# Varying a minibinder against a DUF1934 protein

The target is a DUF1934 domain-containing protein from Limosilactobacillus equigenerosi.

Target sequence: MVETRAVRVKLATKLHVGDEHDQYSFEEPGQLAQLQNGRWYLRYTEHQNGVASPVQFRFDDEQIVLTRGKNPQTTLIFDAHQPATVQYPTAYGKLNLEVKTTTYAPLIDWTHAIGKVNLAYELHHQGHRLGKYQLTLQFQA

Starting binder sequence: MRRIRRFIKNAEKVFEEELREKGLEDYRVFIEYDEDDDGNFTVHIYLKRDDGDPEEVASFTLDSPPGDSPAQEIKFQILAAFDSILEEYFE

This is the structural model for those sequences.
């Protein structure tokens, strides 16, 4: 049985990649659902420069998994305790990236469908840091 | 534009340093890019030895940035191309 609730989703990300600083934010309607596996999922569509990209957050006990897009789909895994390896799709195959989560702070009330998730993380490739990121996700029914 | 040009110059130096660490110090790396009228962004990567002609060893086109940012996407695509070039040409 799937329970689905409509929520408003706000996502903000700040990033430092090389010498560059960038930030972006979205506010979209979304759906919060608990599936038969007992896991919670937040799903919405991001609109950027006329492009619609599906987005999903999966909430595990000690991990949050973010997927974006459709052909190709990108995945980031935020693990509370240790780095996680992800494969980023490119024209030359998949780039192996390490996601090192430095702040893991979900504050969620599933009963009332309200949450604020603060994640700080770094992306590494072959032992070198590529960038630093701070992600804030908010949702409420 | 200036951010992309600066990144490209840094990426050339990073890849040249990686080649140097593998004992391939006589190679130079050139990365060129084009933006067409539709906003598609094409990157070309060349290797050149001394005074020889450049050889294009990789290219890719981005028509819109997925994910976090255009600059990040370009950087990740270039890094993946470097890995592929190392495997194909120097393994």
């Amino acid at each position: 049985m799937v329970e689905t609730r409509a929520v408003r989703v706000k996502l903000a990300t700040k990033l430092h990649v090389g010498d560059e600083h960038d930030q972006y934010s979205f506010e979209e309607p979304g759906q919060l659902a608990q599936l038969q596996n007992g896991r919670w999922y937040l799903r919405y569509t991001e609109h950027q420069n006329g492009v619609a990209s599906p987005v999903q957050f999966r909430f595990d006990d000690e991990q949050i998994v973010l997927t974006r897009g459709k052909n190709p789909q990108t995945t980031l895994i935020f693990d509370a305790h240790q780095p996680a390896t992800v494969q980023y799709p490119t024209a030359y195959g998949k780039l192996n990236l390490e996601v090192k989560t430095t702040t893991y702070a979900p504050l969620i009330d599933w009963t009332h469908a309200i949450g604020k998730v603060n994640l700080a993380y770094e992306l590494h490739h072959q032992g070198h840091r590529l960038g630093k990121y701070q992600l804030t996700l908010q949702f409420q029914a | 534009m200036r951010r992309i040009r600066r990144f490209i110059k840094n990426a050339e130096k990073v890849f040249e340093e990686e080649l140097r660490e593998k004992g391939l110090e006589d190679y130079r790396v050139f990365i060129e890019y084009d933006e067409d009228d539709d906003g598609n962004f094409t990157v070309h990567i060349y290797l050149k030895r001394d005074d020889g002609d450049p050889e294009e060893v990789a290219s890719f086109t981005l028509d819109s940035p997925p994910g976090d940012s255009p600059a990040q996407e370009i950087k990740f695509q270039i890094l993946a191309a470097f890995d592929s070039i190392l495997e194909e040409y120097f393994e």

All structures and outcomes here come from computational prediction rather than measurement, and real binding may differ.

## The helices and neighboring positions

The first variant combines R3A in the binder's helix 1 with D83Y in helix 2, and is predicted to bind worse than the starting design, which remains the template. Neither design has a reliable placement on the target, so no particular contact can be blamed.

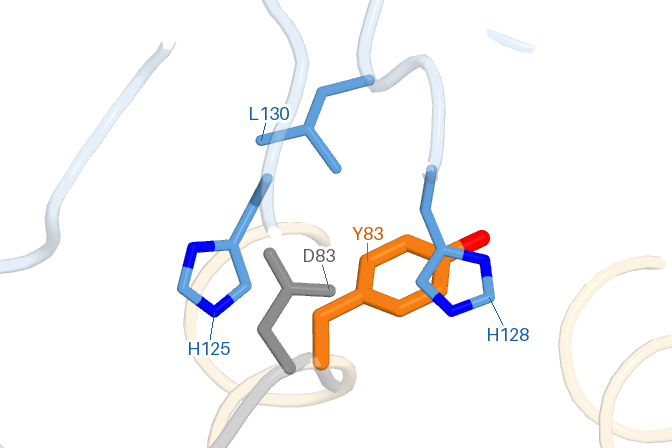
D83Y near target His125, His128 and Leu130, with the old binder overlaid on the new pose; close-ups show the old side chain in gray, the new one in orange and target residues in blue. The close-ups each come from a single predicted structure, whose polar contacts are dashed; the discussion ignores those that don't recur across predictions.

Pairing S64E in a binder loop with F76E in helix 2 is predicted to be harmful. The pair adds negative charge and removes an aromatic ring, but the binding mode stays uncertain and the two effects cannot be separated.

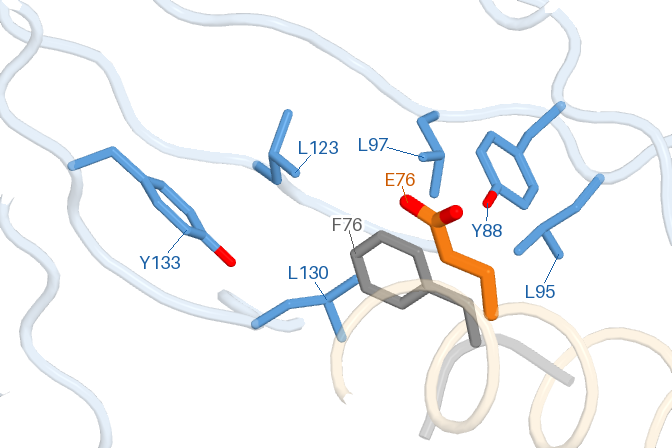
F76E with target Tyr88, Leu95, Leu97 and Leu123.

With S64N and D83S, predicted binding is about the same. Both positions stay polar and the binder still has no definite seat on the target. The template is kept.

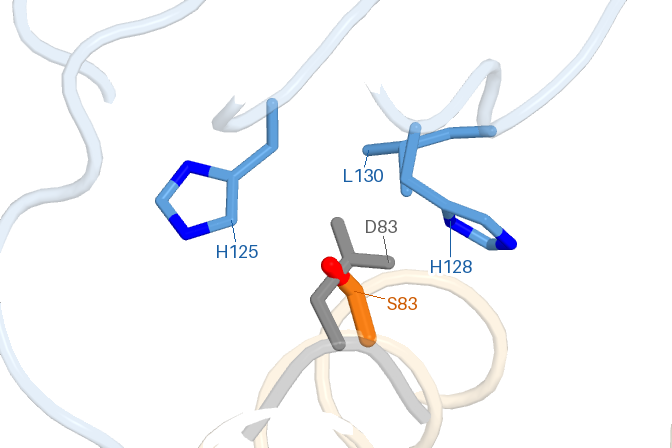
D83S near target His125, His128 and Leu130, with the old binder overlaid on the new pose.

A variant carrying S59P in the binder's strand 3 and F76Y in helix 2 is predicted to bind worse. Proline removes a backbone hydrogen-bond donor, and tyrosine adds a polar hydroxyl to a nonpolar ring. Either could matter, but there are no dependable contacts to compare.

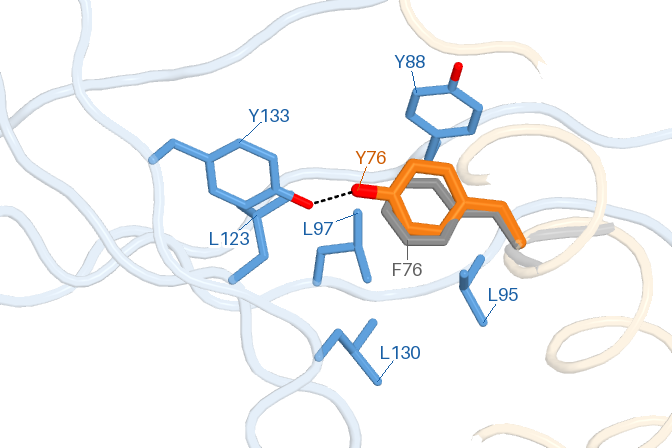
F76Y with target Tyr88, Leu95, Leu97 and Leu123.

On its own, R3S in helix 1 is predicted to be harmless, though no gain, and is not adopted. Since the placement is uncertain with either residue, this says little about what the binder's Arg3 might do in a settled complex.

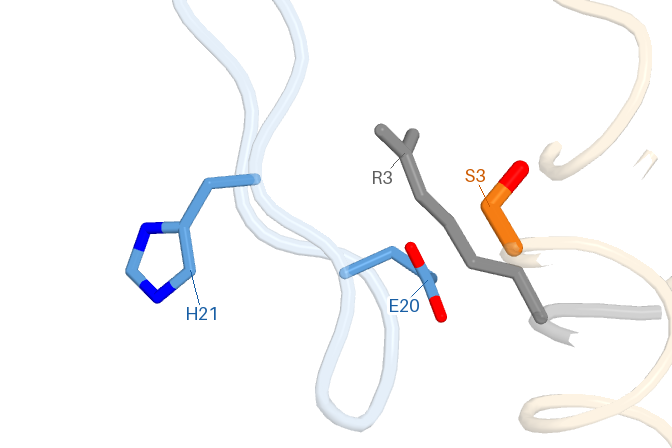
R3S beside target Glu20 and His21.

Q72F, in helix 2, is predicted to be harmful. Exchanging a polar amide for a bulky ring leaves the binding mode unresolved, so contacts offer no explanation.

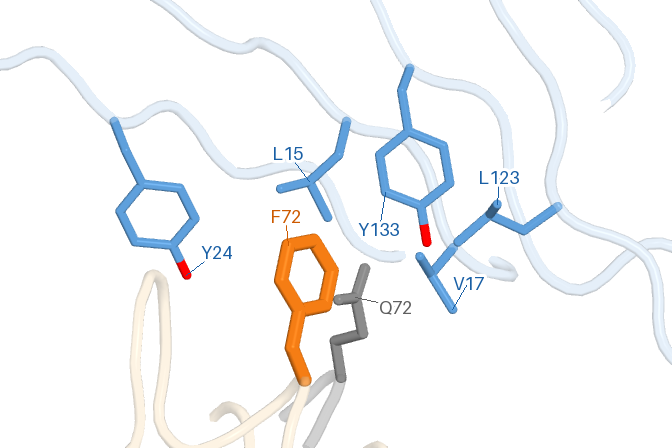
Q72F among target Leu15, Val17, Tyr24 and Tyr133.

With Q72E at the same position, the binder is predicted to bind better, and this variant becomes the template. The model now places the binder with confidence: its Glu72 lies against target Leu15 and Tyr133 and forms a hydrogen bond with the tyrosine. Glutamate has the reach of glutamine, but its charged carboxylate is a stronger hydrogen-bond acceptor, which may help to anchor the helix. Phenylalanine could not make that bond.

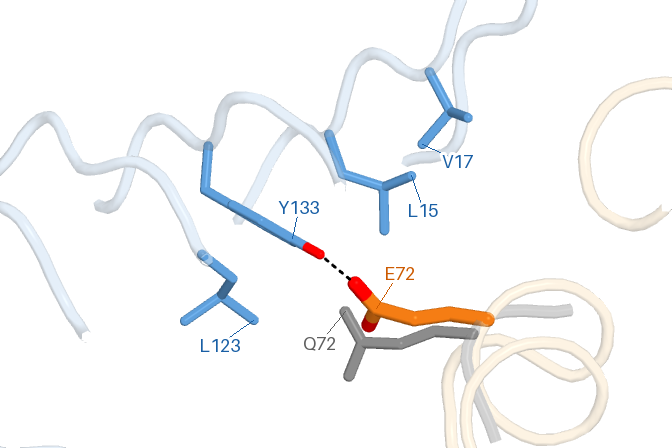
Q72E with target Leu15, Val17, Leu123 and Tyr133.

## Along helix 1 and beyond

The next variant, N10Y in helix 1, is predicted to bind worse than the new template. The binder's Asn10 rests on target Val17, whereas with tyrosine the placement becomes uncertain again. The ring may be too large for this spot.

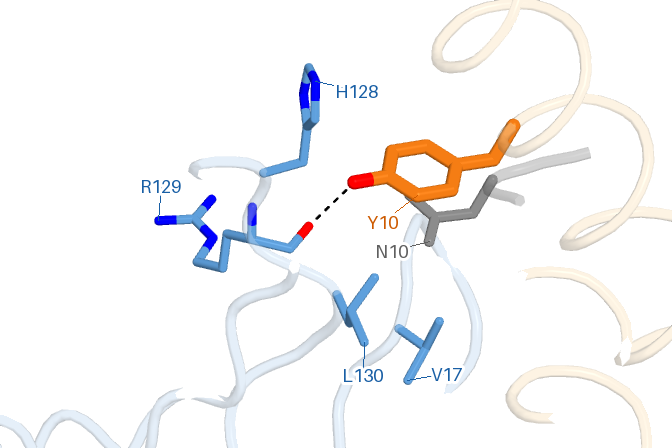
N10Y near target Val17, His128 and Leu130.

Together, F7P in helix 1 and A80L in helix 2 are predicted to be very harmful. In the template, the binder's Phe7 covers target Leu15 and Val17, and its Ala80 sits against target Thr90 and Leu95. The variant has no reliable binding mode. Proline removes the ring and tends to break a helix, while leucine may crowd a close approach, so either substitution could be responsible.

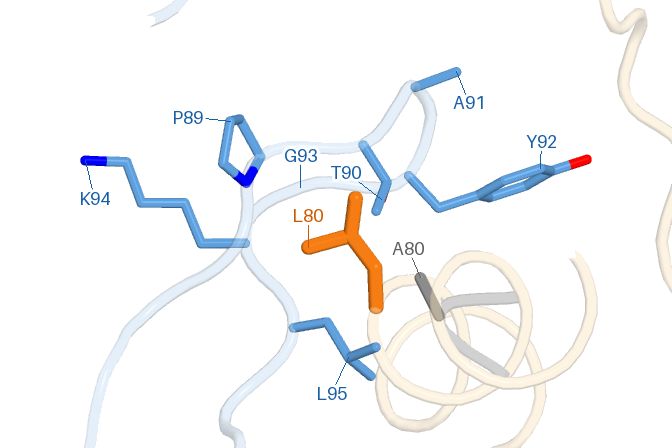
A80L near target Thr90, Tyr92 and Leu95, with the variant overlaid on the earlier design's pose.

Predicted binding is worse with P65H, in a binder loop. Pro65 has no persistent contact with the target, so the loss of a clear placement cannot be traced to the interface directly. Proline restricts the backbone and may help to shape this loop.

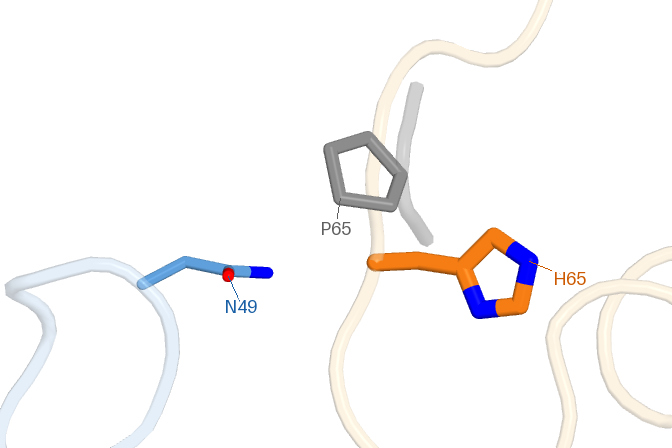
P65H near target Asn49, with the variant overlaid on the earlier design's pose.

The chemically conservative pair F7Y and E72D is predicted to be harmful, and it too leaves the placement uncertain. Tyrosine adds a hydroxyl to the binder ring that covers target Leu15 and Val17. Aspartate keeps the charge of Glu72 but is one carbon shorter, and may fall short of target Tyr133. This variant cannot tell the two explanations apart.

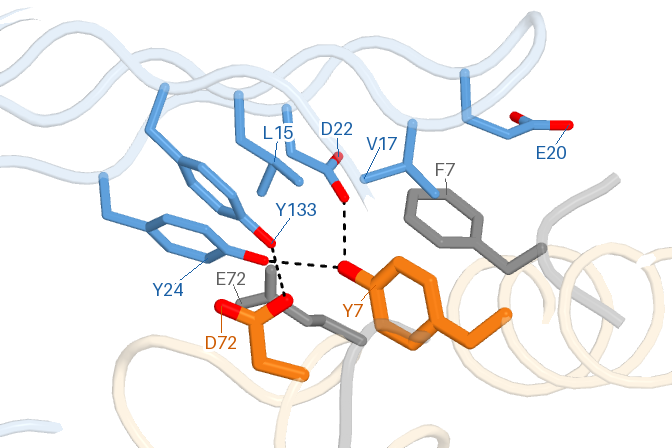
F7Y and E72D with target Leu15, Val17, Glu20 and Tyr133.

V14F, farther along helix 1, is predicted to bind far worse. The binder's compact Val14 fits against target His128, and with phenylalanine the model no longer settles on a complex. There is probably too little room for the ring.

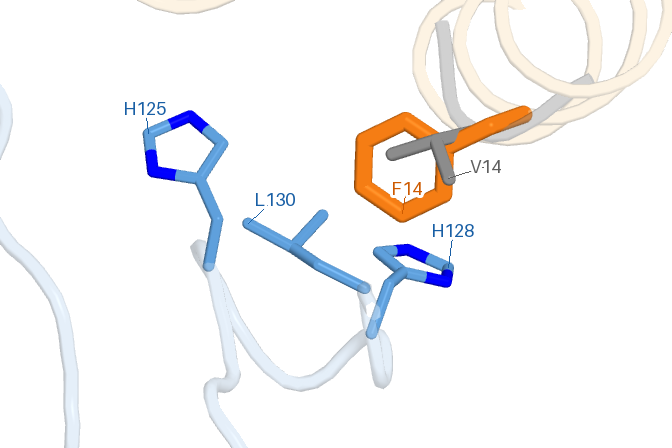
V14F near target His125, His128 and Leu130, with the variant overlaid on the earlier design's pose.

Combining V14T with the loop substitution P65S is predicted to be harmful. Again the placement becomes unreliable. Threonine is about the size of valine but brings a hydroxyl to the contact with target His128, while serine may loosen the binder's loop. Neither can be singled out.

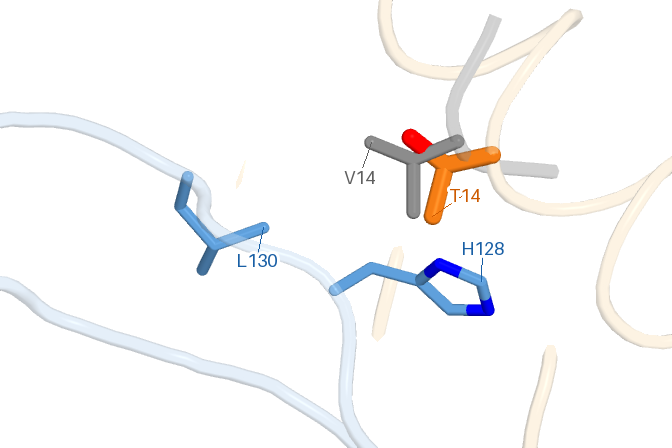
V14T beside target His128 and Leu130.

N10I and E18T, both in helix 1, are together predicted to be harmless, with no real improvement, so the template stays. The binder's Ile10 rests on target Val17 as Asn10 did, suggesting that a moderate size matters more here than polarity. Its Glu18 only grazed target His125, Gln126 and His128, and Thr18 grazes just the last of these. Nearby, the binder's Glu17 gains a hydrogen bond to target His128.

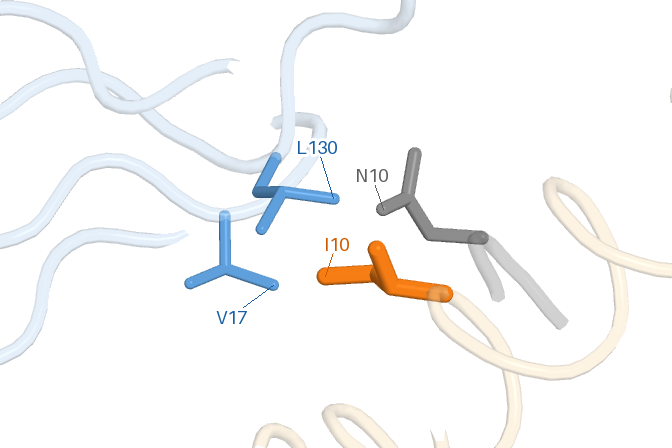
N10I beside target Val17 and Leu130.

## Helix 2 and the target loop around Ala91

The substitution Q77L is predicted to be very harmful. In the template, the binder's Gln77 lies against target Thr90 and hydrogen-bonds to the backbone of target Ala91. Leucine has no polar group to satisfy that backbone, which may be why the variant lacks a dependable placement.

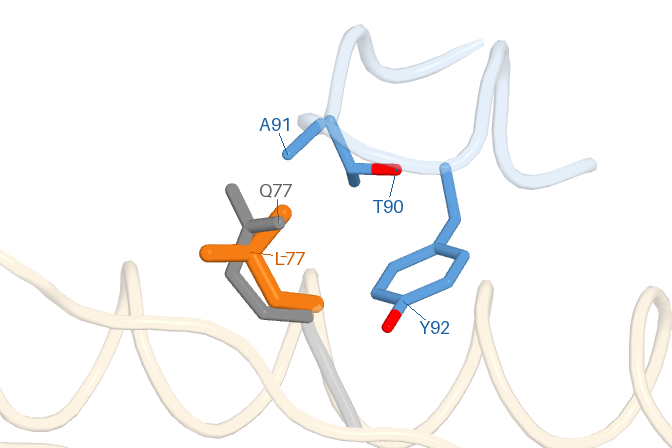
Q77L near target Thr90, Ala91 and Tyr92, with the variant overlaid on the earlier design's pose.

One helical turn away, A80G is predicted to be helpful and is carried into the template. The binder's Ala80 pressed on target Thr90 and Leu95, while Gly80 only brushes those residues and Tyr92. New hydrogen bonds appear elsewhere, from binder Gln77 to the backbone of target Pro89 and from binder Glu18 to target His125. Glycine usually costs a helix some stability, but here losing the methyl group may let the helix seat more comfortably against the target loop.

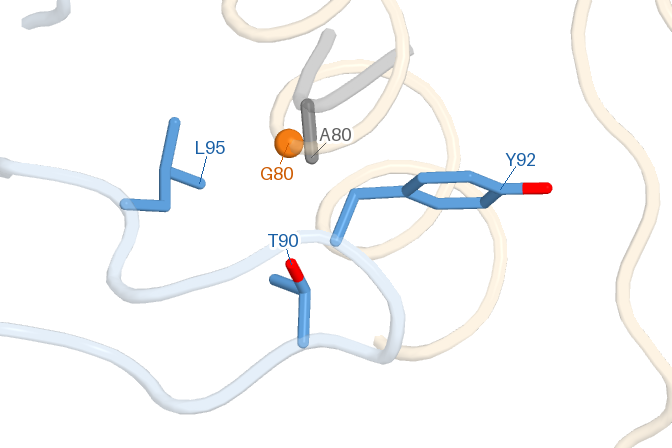
A80G with target Thr90, Tyr92 and Leu95.

## The binder loop and the helix contacts on either side

A variant with E18V in helix 1 and D68I in the loop before helix 2 is predicted to bind better, and both substitutions enter the template. The binder's Val18 gives up the hydrogen bond to target His125 and leans on target Gln126 instead. Its Asp68 lay against target Tyr24 and Phe26 and formed a salt bridge with target Arg68, but was also close to the like charge of target Glu46. Ile68 touches the same rings and the arginine, and its backbone hydrogen-bonds to target Gln48.

Elsewhere, binder Ser69 gains a hydrogen bond to target Asp22, and binder Arg6 loses its salt bridge with target Glu20. Removing a negative charge from beside the target's rings and Glu46 may outweigh the lost salt bridges, although the valine could also account for the gain.

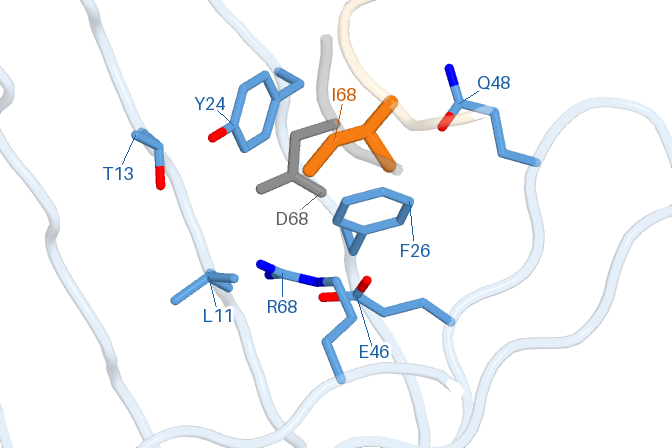
D68I with target Tyr24, Phe26, Glu46, Gln48 and Arg68.

Back in helix 2, Q77E is predicted to bind worse. The binder's Glu77 still touches target Thr90 and bonds to the backbone of Ala91, but the bond to the backbone of target Pro89 is gone. Proline's backbone offers only a carbonyl acceptor, to which glutamine's amide can donate a hydrogen and a charged glutamate cannot. Binder Glu73 also loses its packing and hydrogen bond with target Tyr88, and binder Arg3 its bond to the backbone of target His21. Together with the leucine variant, this suggests that the position needs a side chain that can both donate and accept.

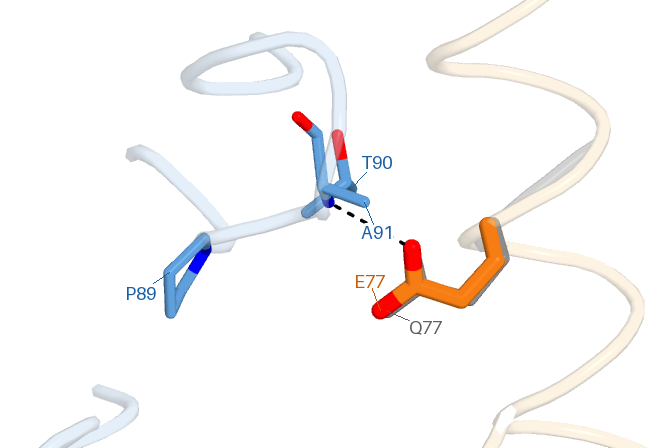
Q77E beside target Pro89, Thr90 and Ala91.

I68T, in the loop, is predicted to be helpful and is adopted. Like isoleucine, the binder's Thr68 lies against target Tyr24, Phe26 and Arg68, although its backbone no longer bonds to target Gln48. In helix 1, binder Arg2 gains a salt bridge with target Glu20. Threonine stays branched and uncharged but is smaller and more polar, which may suit a patch where aromatic and charged residues meet. The local contacts alone do not settle the reason.

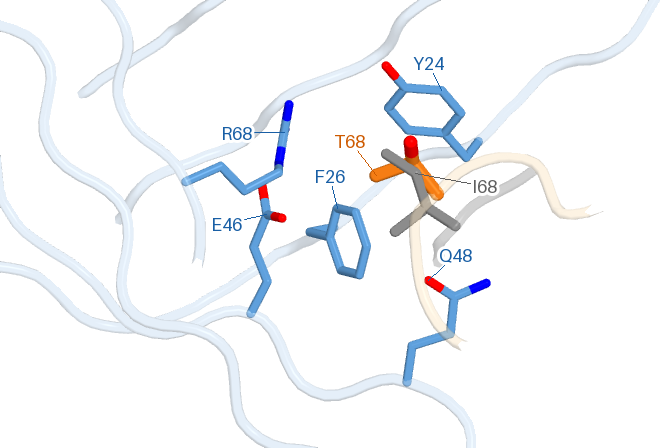
I68T with target Tyr24, Phe26, Glu46, Gln48 and Arg68.

## The whole interface

This last template is the best design overall. It differs from the start by E18V, D68T, Q72E and A80G, has a confidently modelled interface, and is predicted to bind far better.

Final binder sequence: MRRIRRFIKNAEKVFEEVLREKGLEDYRVFIEYDEDDDGNFTVHIYLKRDDGDPEEVASFTLDSPPGTSPAEEIKFQILGAFDSILEEYFE

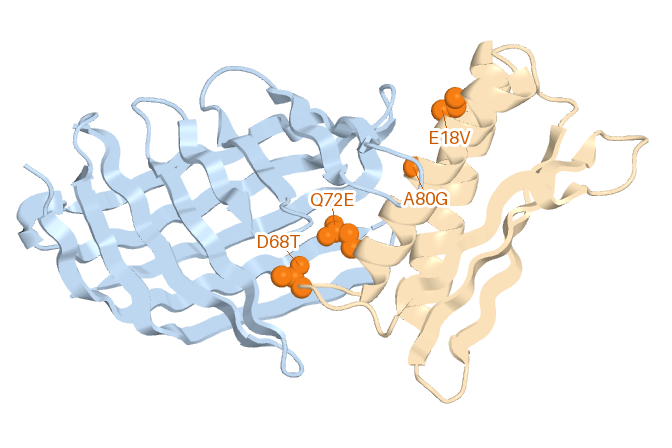
The final complex, with the target in pale blue, the binder in pale orange and the side chains that differ from the start as orange spheres.

The predictions favor a binder whose helix 2 combines precise polar contacts with nonpolar packing. The best-supported choices are glutamate at position 72, reaching target Tyr133; glutamine at 77, bonding to the backbone of target Pro89 and Ala91; and glycine at 80, leaving room for the target loop. Among these, the binder's Phe76 and Leu79 cover a nonpolar patch formed by target Tyr88, Leu95, Leu97, Leu123 and Leu130. Binder Glu73 bonds to target Tyr88, Asp83 bonds to target His125 and Gln126, and strand 3 meets target Tyr92. These supporting roles are read from the modelled structure and were not tested individually.

Along helix 1, the modelled complex pairs binder Arg2, Arg3 and Arg6 with the target's acidic Asp19, Glu20 and Asp22, and lays binder Phe7 over target Leu15 and Val17. The predictions favor modest side chains at binder positions 10 and 14, and accommodate valine at 18. In the loop, they favor keeping Pro65 and placing a small, uncharged threonine at 68, against target Tyr24 and Phe26.

They argue against bulky rings at binder positions 10, 14 and 72, and against leucine or glutamate at 77. Less certainly, because those substitutions came in pairs, they also discourage altering Phe7 or Phe76, shortening Glu72, enlarging residue 80, or leaving a negative charge at binder position 68, close to target Glu46.